# Tuning a nanobody against a Flavobacteriales protein

The target is a Fibrobacter succinogenes major paralogous domain-containing protein from a Flavobacteriales bacterium.

Target sequence: MRKTLLGFIAIGLFVFVGCKKDNESSNQLTSNDKPIDADGNVYKSVIIGEQEWMAENLRTTKYSDGTVIPNVESNTQWENLHTGAWSQYENDSQYDSIYGKLYNFYAVNKGNLCPTGWHVPSDEEWIELTDFLATNGHSGSEALALKSTSGWIDDGNGTDDYGWNGLPGGYRDIEGPFSDVGESGNWWSSSQEDGFNAWYRGLYNYDDKVDIYGCVKQYGFSVRCVRD

Starting nanobody (VHH): QVQLQESGGGLVQAGGSLRLSCAASGRTDSVKTMAWFRQTPGKEREFVAAIIVKSGMTLYADSVKGRLTISRGNAKNTVSLQMNVLKPDDTAVYYCAASTSGSLREYDYWGQGTQVTVSS

Backbone model:
């Protein structure tokens, strides 16, 4: 049986670089080029091929418009959510500073989870990343090039060839428990599979490949942003 | 090519339990998702449960949640479906399916099916 060729076409946004408007962004001359979220967190970034990626997992508690994203610690409340929420692994702030926050897909789907000027990557943008890695000496070992050089159990550390620094932040299950810190890193795509599922990318301590899966929208995963 | 073989079907009284197993062979390193479907005569094949092989993350149809459990088997490249508190409405042929794309909706390979019959 042949695979379906048709995916959703990524909409290319043509951004007109219009004339400067002195009373809007004319005084961005002193801004650093780093992403800054609505909490004021500043993130490192790296250029990989034609893309610029955050080199840290997102840790904002607010959408870019300043709207608060709820922290939902209760497993029962998490299980029944259809609105955006964040967690920190095991509800323990020690993990947050290392692995960032975990977000359900409803936070991703809001459209403004990432810092201003950045967005959650689509499936096509994730594929562009892995295609770049495959054509630049990492075919069959794309995850090895993305995984951090420390933090993965069972000799699972990567080489981090591009500074992407993929950390194993685990996930939050649909029923609310946390799992896999040190063993897996899981990152949302902005792309939906259907009304109940969305796509994500998995890296694992025992594997050098980047895995693509559909998953129920209630799972809590890490987020990485790419520049507009 | 991936081949799937189900086992564990049979006759059981209502309220009873069965455990189905599905073994994958062939090019199993390409298998990302495995699932169970079921079909009664004259009806379309119905989704029951799916599991992402590497992570163990699961999805269930509402009609079976809490009674049926998909899990990775003890043997490599196997999944199982634990079926508890069985009802006559659970009577069907149960099919194992596998996806190489990571989709929860589309499956590339299918087993021959195993009959489950729940008598009242």
């Amino acid at each position: 049986m042949r695979k379906t060729l048709l995916g959703f076409i990524a909409i290319g946004l043509f951004v007109f670089v219009g004339c400067k408007k002195d009373n809007e962004s004319s005084n961005q001359l002193t801004s650093n080029d780093k992403p800054i979220d609505a909490d004021g967190n500043v993130y490192k970034s790296v250029i990989i091929g034609e893309q610029e990626w955050m080199a840290e997992n997102l840790r904002t508690t607010k959408y870019s418009d300043g709207t608060v994203i709820p922290n939902v610690e209760s497993n029962t409340q998490w299980e029944n959510l259809h609105t955006g929420a964040w967690s920190q692994y095991e509800n323990d702030s020690q993990y947050d500073s290392i692995y960032g926050k975990l977000y359900n897909f409803y936070a991703v789907n809001k459209g403004n989870l990432c810092p201003t000027g950045w967005h959650v990557p689509s499936d096509e943008e994730w594929i562009e990343l892995t295609d770049f890695l495959a054509t630049n000496g990492h075919s069959g070992s794309e995850a090895l090039a993305l995984k951090s050089t420390s933090g993965w159990i069972d000799d699972g550390n990567g080489t981090d060839d591009y500074g992407w620094n993929g950390l194993p932040g685990g996930y939050r299950d649909i029923e609310g428990p946390f799992s896999d810190v040190g063993e897996s890193g899981n990152w949302w795509s902005s792309s939906q599979e259907d009304g109940f599922n969305a796509w994500y990318r998995g890296l694992y301590n025992y594997d050098d490949k980047v895995d693509i899966y559909g998953c129920v929208k209630q799972y809590g995963f890490s987020v990485r942003c790419v520049r507009d | 090519q991936v081949q799937l073989q189900e086992s564990g079907g049979g006759l059981v009284q209502a309220g009873g339990s069965l455990r189905l197993s599905c073994a994958a062979s062939g090019r199993t390193d390409s298998v990302k998702t495995m699932a169970w479907f079921r079909q009664t005569p004259g009806k379309e094949r119905e989704f029951v449960a799916a599991i992402i092989v590497k992570s163990g993350m699961t999805l269930y149809a509402d009609s079976v949640k809490g009674r049926l459990t998909i899990s990775r088997g003890n043997a490599k490249n196997t999944v199982s479906l634990q079926m508890n508190v069985l009802k006559p409405d659970d009577t069907a042929v149960y099919y194992c399916a596998a996806s190489t794309s990571g989709s929860l909706r589309e499956y590339d390979y299918w087993g021959q099916g195993t009959q489950v019959t729940v008598s009242s």

Residues are numbered sequentially along each chain, not by an antibody scheme. The target site is mostly a strand surface rich in tyrosines, including Tyr200, Tyr204 and Tyr213, with acidic residues such as Glu193, Asp194 and Asp207 in nearby loops. The binder's CDR2 covers the tyrosines, while CDR3 runs past target Gly214 and Cys215 to Glu193 and Asp194.

All structures and mutation effects here are computed predictions rather than measurements.

## 1. Leucine in place of Arg105

Binder Arg105, in CDR3, lies against target Glu193 and Asp194 and forms a salt bridge with the latter. What happens with an uncharged leucine here?

Result: Predicted binding is essentially unchanged, and the starting design is kept. Leucine touches both acidic residues without a salt bridge, suggesting that this charge pair contributes little overall.

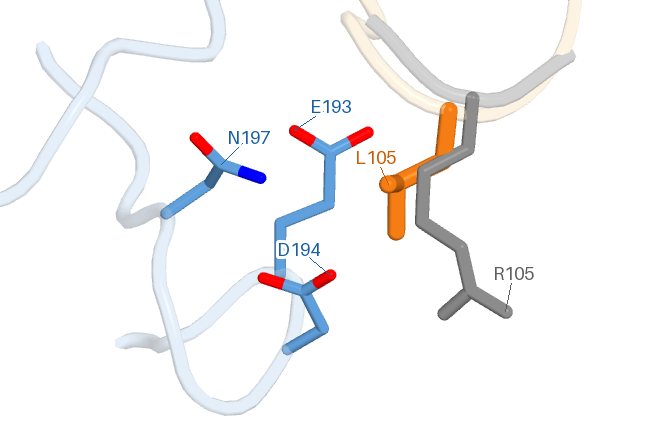
Leucine (orange) in place of Arg105 (gray), with target Glu193, Asp194 and Asn197 (blue). Only one of the repeated predictions is pictured each time, with dashes for its possible hydrogen bonds; the discussion ignores those that don't recur across predictions.

## 2. Glutamate in place of Ser55

In CDR2, binder Ser55 rests against target Tyr204. How does a longer, negatively charged glutamate fare?

Result: The mutation is predicted to be deleterious, so serine stays. The variant cannot be placed reliably on the target. Added bulk is one possible cause, and repulsion from the acidic surface is another.

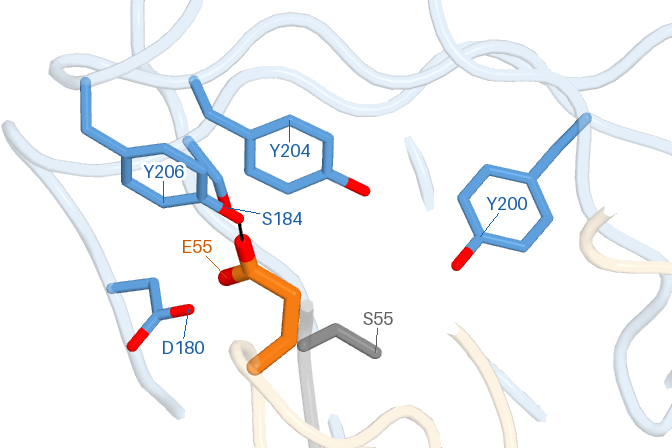
Glutamate in place of Ser55, with target Asp180, Tyr200, Tyr204 and Tyr206.

## 3. Glycine in place of Ser101

Binder Ser101, in CDR3, only grazes target Trp199 and Ile212. Does trimming it to glycine matter?

Result: Predicted binding is weaker, and the mutation is dropped. No dependable pose emerges, and serine's faint contacts do not explain the loss. Glycine may make the loop too flexible to hold its binding shape.

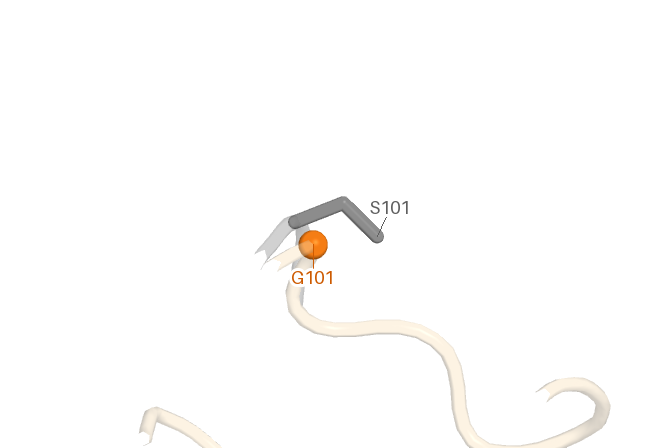
Glycine in place of the binder's Ser101.

## 4. Tyrosine in place of Ser103

Binder Ser103, also in CDR3, hydrogen-bonds to target Glu193. What follows when tyrosine puts the hydroxyl at the end of an aromatic ring?

Result: This variant is a poorer predicted binder, so Ser103 remains. Its placement is uncertain, but the ring plausibly carries the hydroxyl too far out to reproduce serine's bond.

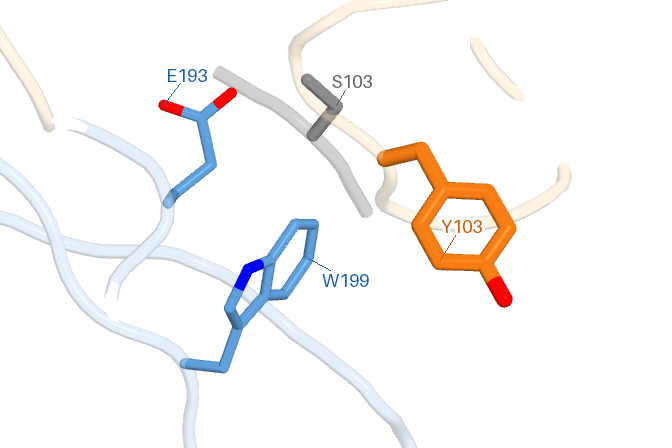
Tyrosine in place of Ser103, with target Glu193 and Trp199.

## 5. Threonine in place of Ile52

Binder Ile52, in CDR2, sits against target Tyr200 and Tyr213. What is the effect of a smaller, more polar threonine?

Result: Predicted binding is improved, making this the best design so far. Threonine keeps the Tyr213 contact but loses Tyr200. Elsewhere, binder Lys54 and Arg105 gain backbone hydrogen bonds to target Tyr213 and Glu193, respectively, and binder Leu104 meets target Asn197. Removing a wholly nonpolar side chain may let both loops settle more favorably.

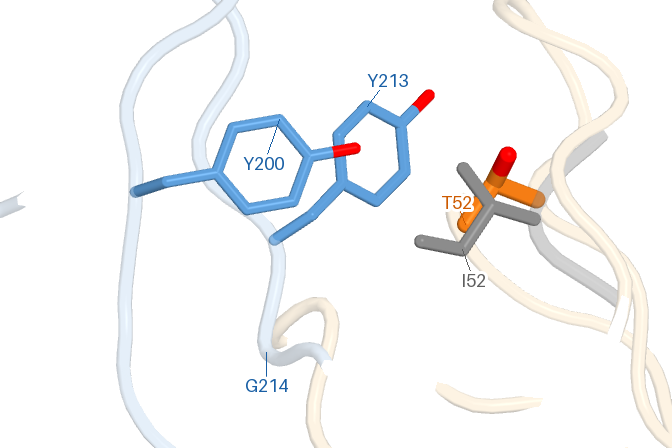
Threonine in place of Ile52, with target Tyr200, Tyr213 and Gly214.

## 6. Isoleucine in place of Ser55

With Thr52 carried forward, binder Ser55 still touches target Tyr204. How does hydrophobic isoleucine do beside that ring?

Result: The predicted effect is negative, and serine is retained. There is no trustworthy pose to inspect. Since both isoleucine and glutamate do poorly, size seems a likelier shared problem than charge.

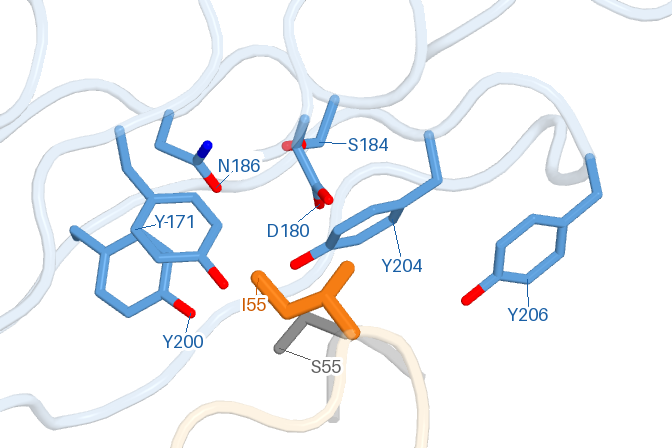
Isoleucine in place of Ser55, with target Tyr171, Tyr200, Tyr204 and Tyr206.

## 7. Isoleucine in place of Ser103

In the best design so far, binder Ser103 touches target Trp199 as well as bonding to Glu193. What does a branched, nonpolar isoleucine do between them?

Result: Predicted binding is much weaker, and the variant is set aside. Its binding geometry is unresolved. Isoleucine cannot make serine's side-chain hydrogen bond, and its branching may crowd the loop.

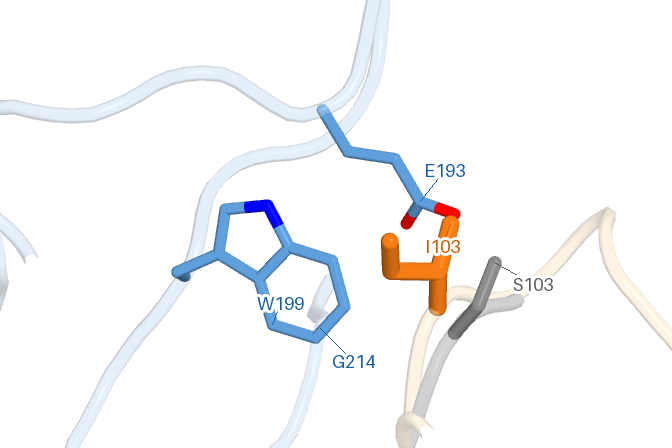
Isoleucine in place of Ser103, overlaid on the earlier design's pose, with target Glu193, Trp199 and Gly214.

## 8. Glutamine in place of Thr52

Binder Thr52 contacts target Tyr213. What changes with glutamine, which is longer and ends in an amide?

Result: The mutation is predicted to be strongly beneficial, and the variant becomes the best design so far. Gln52 lies against target Tyr200 and Tyr213, and hydrogen-bonds to Tyr200 and the backbone of Gly214. It probably succeeds by combining reach with polarity: isoleucine has no polar side-chain group, and threonine appears too short to reach these partners.

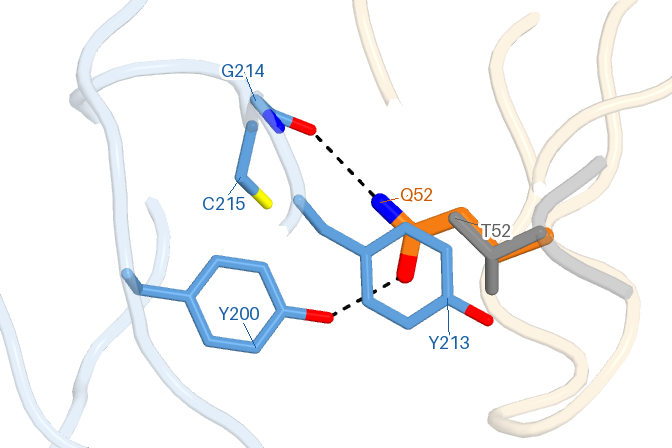
Glutamine in place of Thr52, with target Tyr200, Tyr213, Gly214 and Cys215.

## 9. Isoleucine in place of Lys32

Binder Lys32, in CDR1, leans on target Tyr213. How does the Gln52 design respond to isoleucine here?

Result: Predicted binding is sharply reduced, so lysine stays. Isoleucine still touches Tyr213, but binder Lys54 loses its backbone hydrogen bond to that residue. The binder's framework Lys65 also loses salt bridges to target Glu79 and Glu175. These distant losses suggest that Lys32 helps orient the whole nanobody.

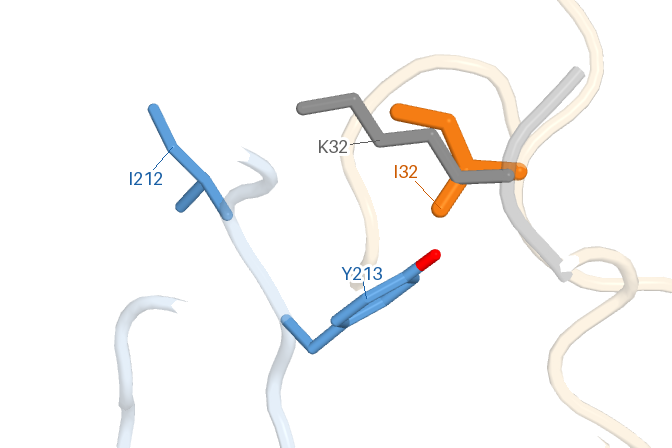
Isoleucine in place of Lys32, with target Ile212 and Tyr213.

## 10. Proline in place of Ser55

Binder Ser55 remains next to target Tyr204. What happens with proline, whose compact ring constrains the backbone?

Result: The mutation is predicted to be roughly neutral and is not adopted. Proline touches target Tyr204 and Tyr213, while binder Gln52 loses packing against target Tyr200, and binder Lys54 against target Asp207 and Asp211. A compact residue seems to fit, with gains and losses perhaps cancelling.

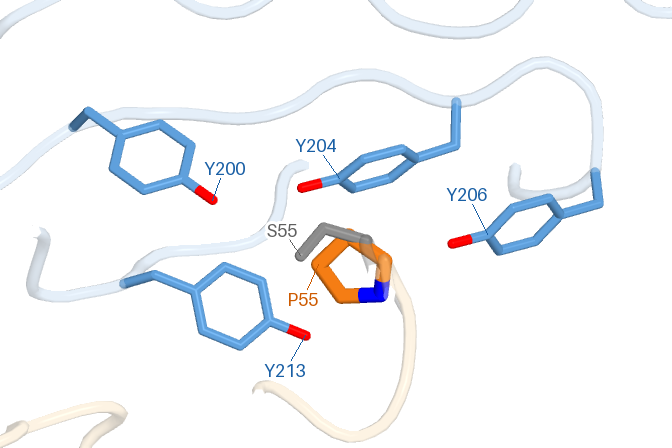
Proline in place of Ser55, with target Tyr200, Tyr204, Tyr206 and Tyr213.

## 11. Arginine in place of Leu104

Binder Leu104, in CDR3, covers target Gly214 and Cys215 and makes a backbone hydrogen bond to Glu193. What difference does a long, positive arginine make?

Result: Predicted binding is about unchanged, and leucine is kept. Arginine preserves those contacts and also touches and hydrogen-bonds to target Asn197. Its hydrocarbon stem may stand in for leucine, while the new bond may only repay the cost of displacing water.

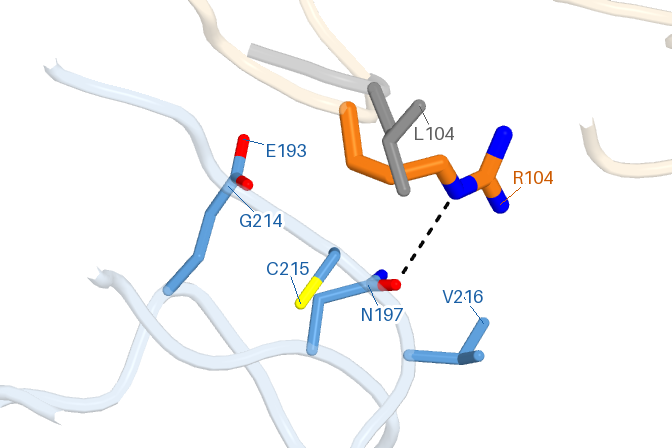
Arginine in place of Leu104, with target Glu193, Asn197, Gly214 and Cys215.

## 12. Phenylalanine in place of Leu59

Binder Leu59, in CDR2, touches target Val216. How does a larger, aromatic phenylalanine compare?

Result: Predicted binding is much stronger, and Phe59 joins Gln52 in the best design so far. The ring spans target Cys215, Val216 and Tyr219. Binder Lys54 gains packing against target Tyr213, although binder Gln52 loses its packing against target Tyr200. Fuller coverage of a hydrophobic patch is the likely benefit.

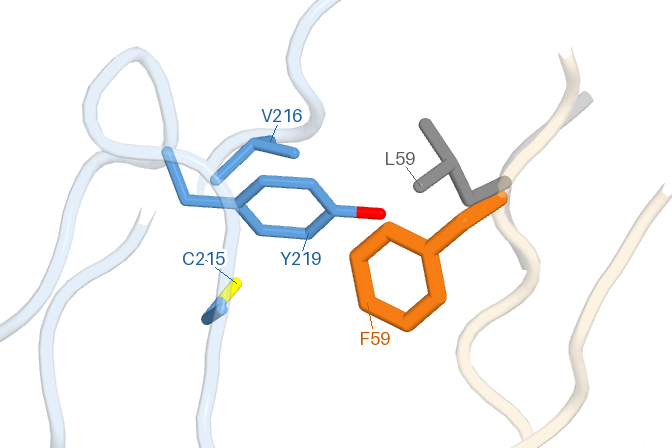
Phenylalanine in place of Leu59, with target Cys215, Val216 and Tyr219.

## 13. Glutamine in place of Ser103

Binder Ser103 continues to hydrogen-bond to target Glu193. What comes of using glutamine, a longer hydrogen-bond donor?

Result: The predicted effect is negative, so serine remains. Glutamine rests against target Glu193 and Trp199 without forming the bond. Taken with tyrosine and isoleucine, this suggests that the position needs a short side chain with a closely placed hydroxyl.

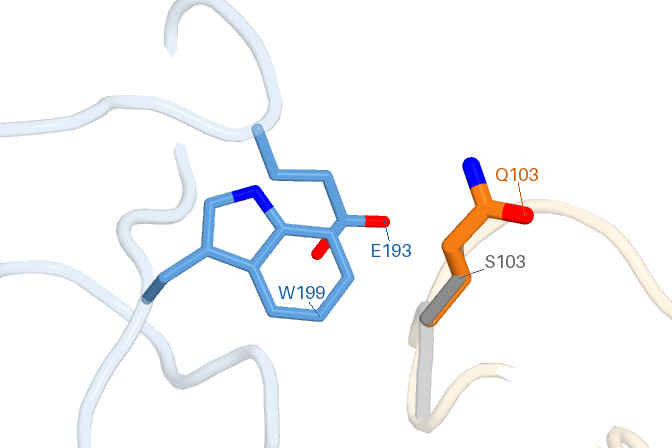
Glutamine in place of Ser103, with target Glu193 and Trp199.

## 14. Tyrosine in place of Phe59

Binder Phe59 lies across target Cys215, Val216 and Tyr219. What does adding tyrosine's hydroxyl to the ring do?

Result: The variant is a poorer predicted binder, and phenylalanine is retained. Tyrosine touches the same residues, but binder Lys54 loses its packing against target Tyr213. The local contacts do not explain the decline, though holding a hydroxyl against a nonpolar patch could be costly.

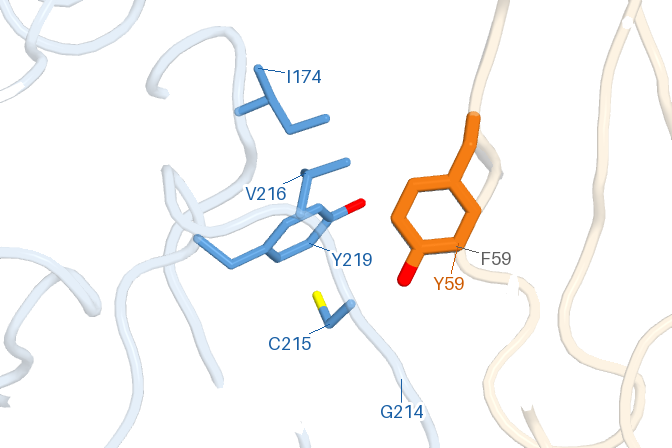
Tyrosine in place of Phe59, with target Ile174, Cys215, Val216 and Tyr219.

## 15. Asparagine in place of Arg105

Binder Arg105 now has a backbone hydrogen bond to target Glu193 alongside its salt bridge to Asp194. How does a short, uncharged asparagine fare?

Result: The mutation is predicted to be about neutral, so arginine stays. Asparagine keeps the backbone bond and trades the salt bridge for hydrogen bonds to target Glu193, Asp194 and Asn197. As leucine is also tolerated, side-chain identity appears to matter little here.

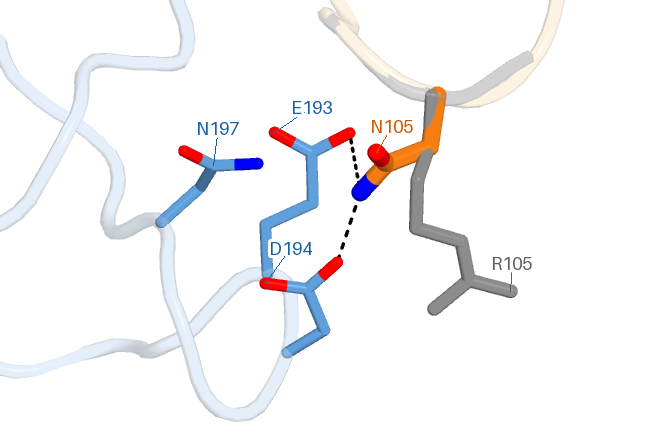
Asparagine in place of Arg105, with target Glu193, Asp194 and Asn197.

## 16. Methionine in place of Ser55

Binder Ser55 still sits against target Tyr204. What is the effect of a long, flexible methionine?

Result: Predicted binding is greatly reduced, and serine is kept. Methionine touches only Tyr204, while binder Lys54 loses its packing against target Tyr213. That small change hardly explains so large a drop, but the outcome fits a position with little room for long side chains.

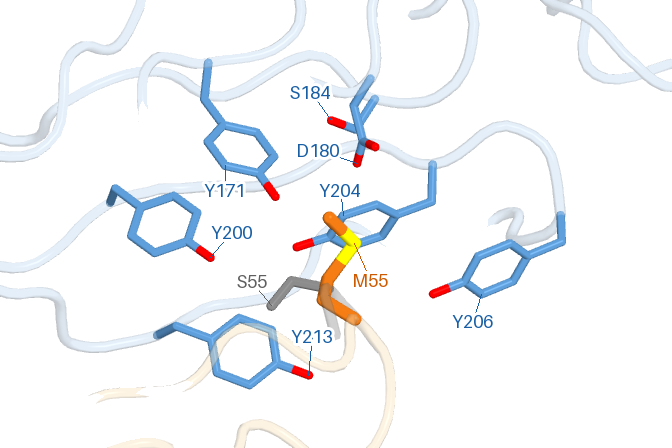
Methionine in place of Ser55, with target Tyr200, Tyr204, Tyr206 and Tyr213.

## The final design

The best design overall carries glutamine in place of Ile52 and phenylalanine in place of Leu59. It is a far better predicted binder than the start, and its interface is modelled with confidence.

Final sequence: QVQLQESGGGLVQAGGSLRLSCAASGRTDSVKTMAWFRQTPGKEREFVAAIQVKSGMTFYADSVKGRLTISRGNAKNTVSLQMNVLKPDDTAVYYCAASTSGSLREYDYWGQGTQVTVSS

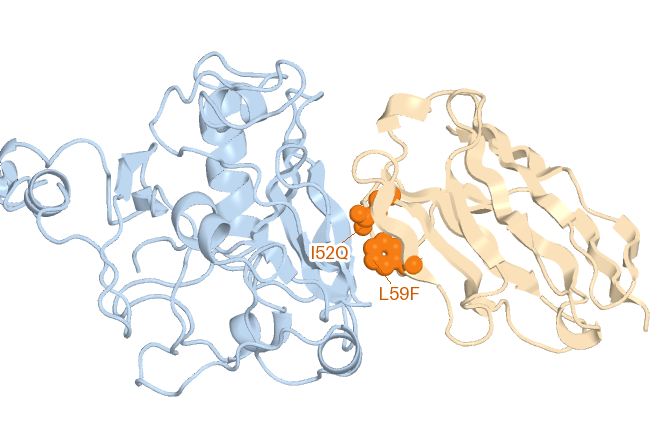
The final complex, with the target in pale blue, the binder in pale orange, and binder Gln52 and Phe59 as orange spheres.

## What this target wants from a binder

In CDR2, the predictions favor a polar side chain at position 52 that reaches target Tyr200 and the Gly214 backbone, as glutamine does. At 59 they favor a nonpolar ring over target Cys215, Val216 and Tyr219. Binder Lys54 pairs with target Asp207 and Asp211, and binder Met57 nestles among the target's tyrosines, though neither is tested by mutation.

In CDR1, the predictions prefer Lys32 to isoleucine against target Tyr213. In CDR3, they favor Ser101 and a Ser103 bonded to target Glu193, on either side of the untested Gly102, whose backbone pairs with that of target Gly214. Binder positions 104 and 105 tolerate the alternatives tried, but extra hydrogen bonds there bring no clear predicted gain.

The predictions argue against long or branched side chains at 55, larger residues at 103, glycine at 101 and a hydroxyl on the ring at 59.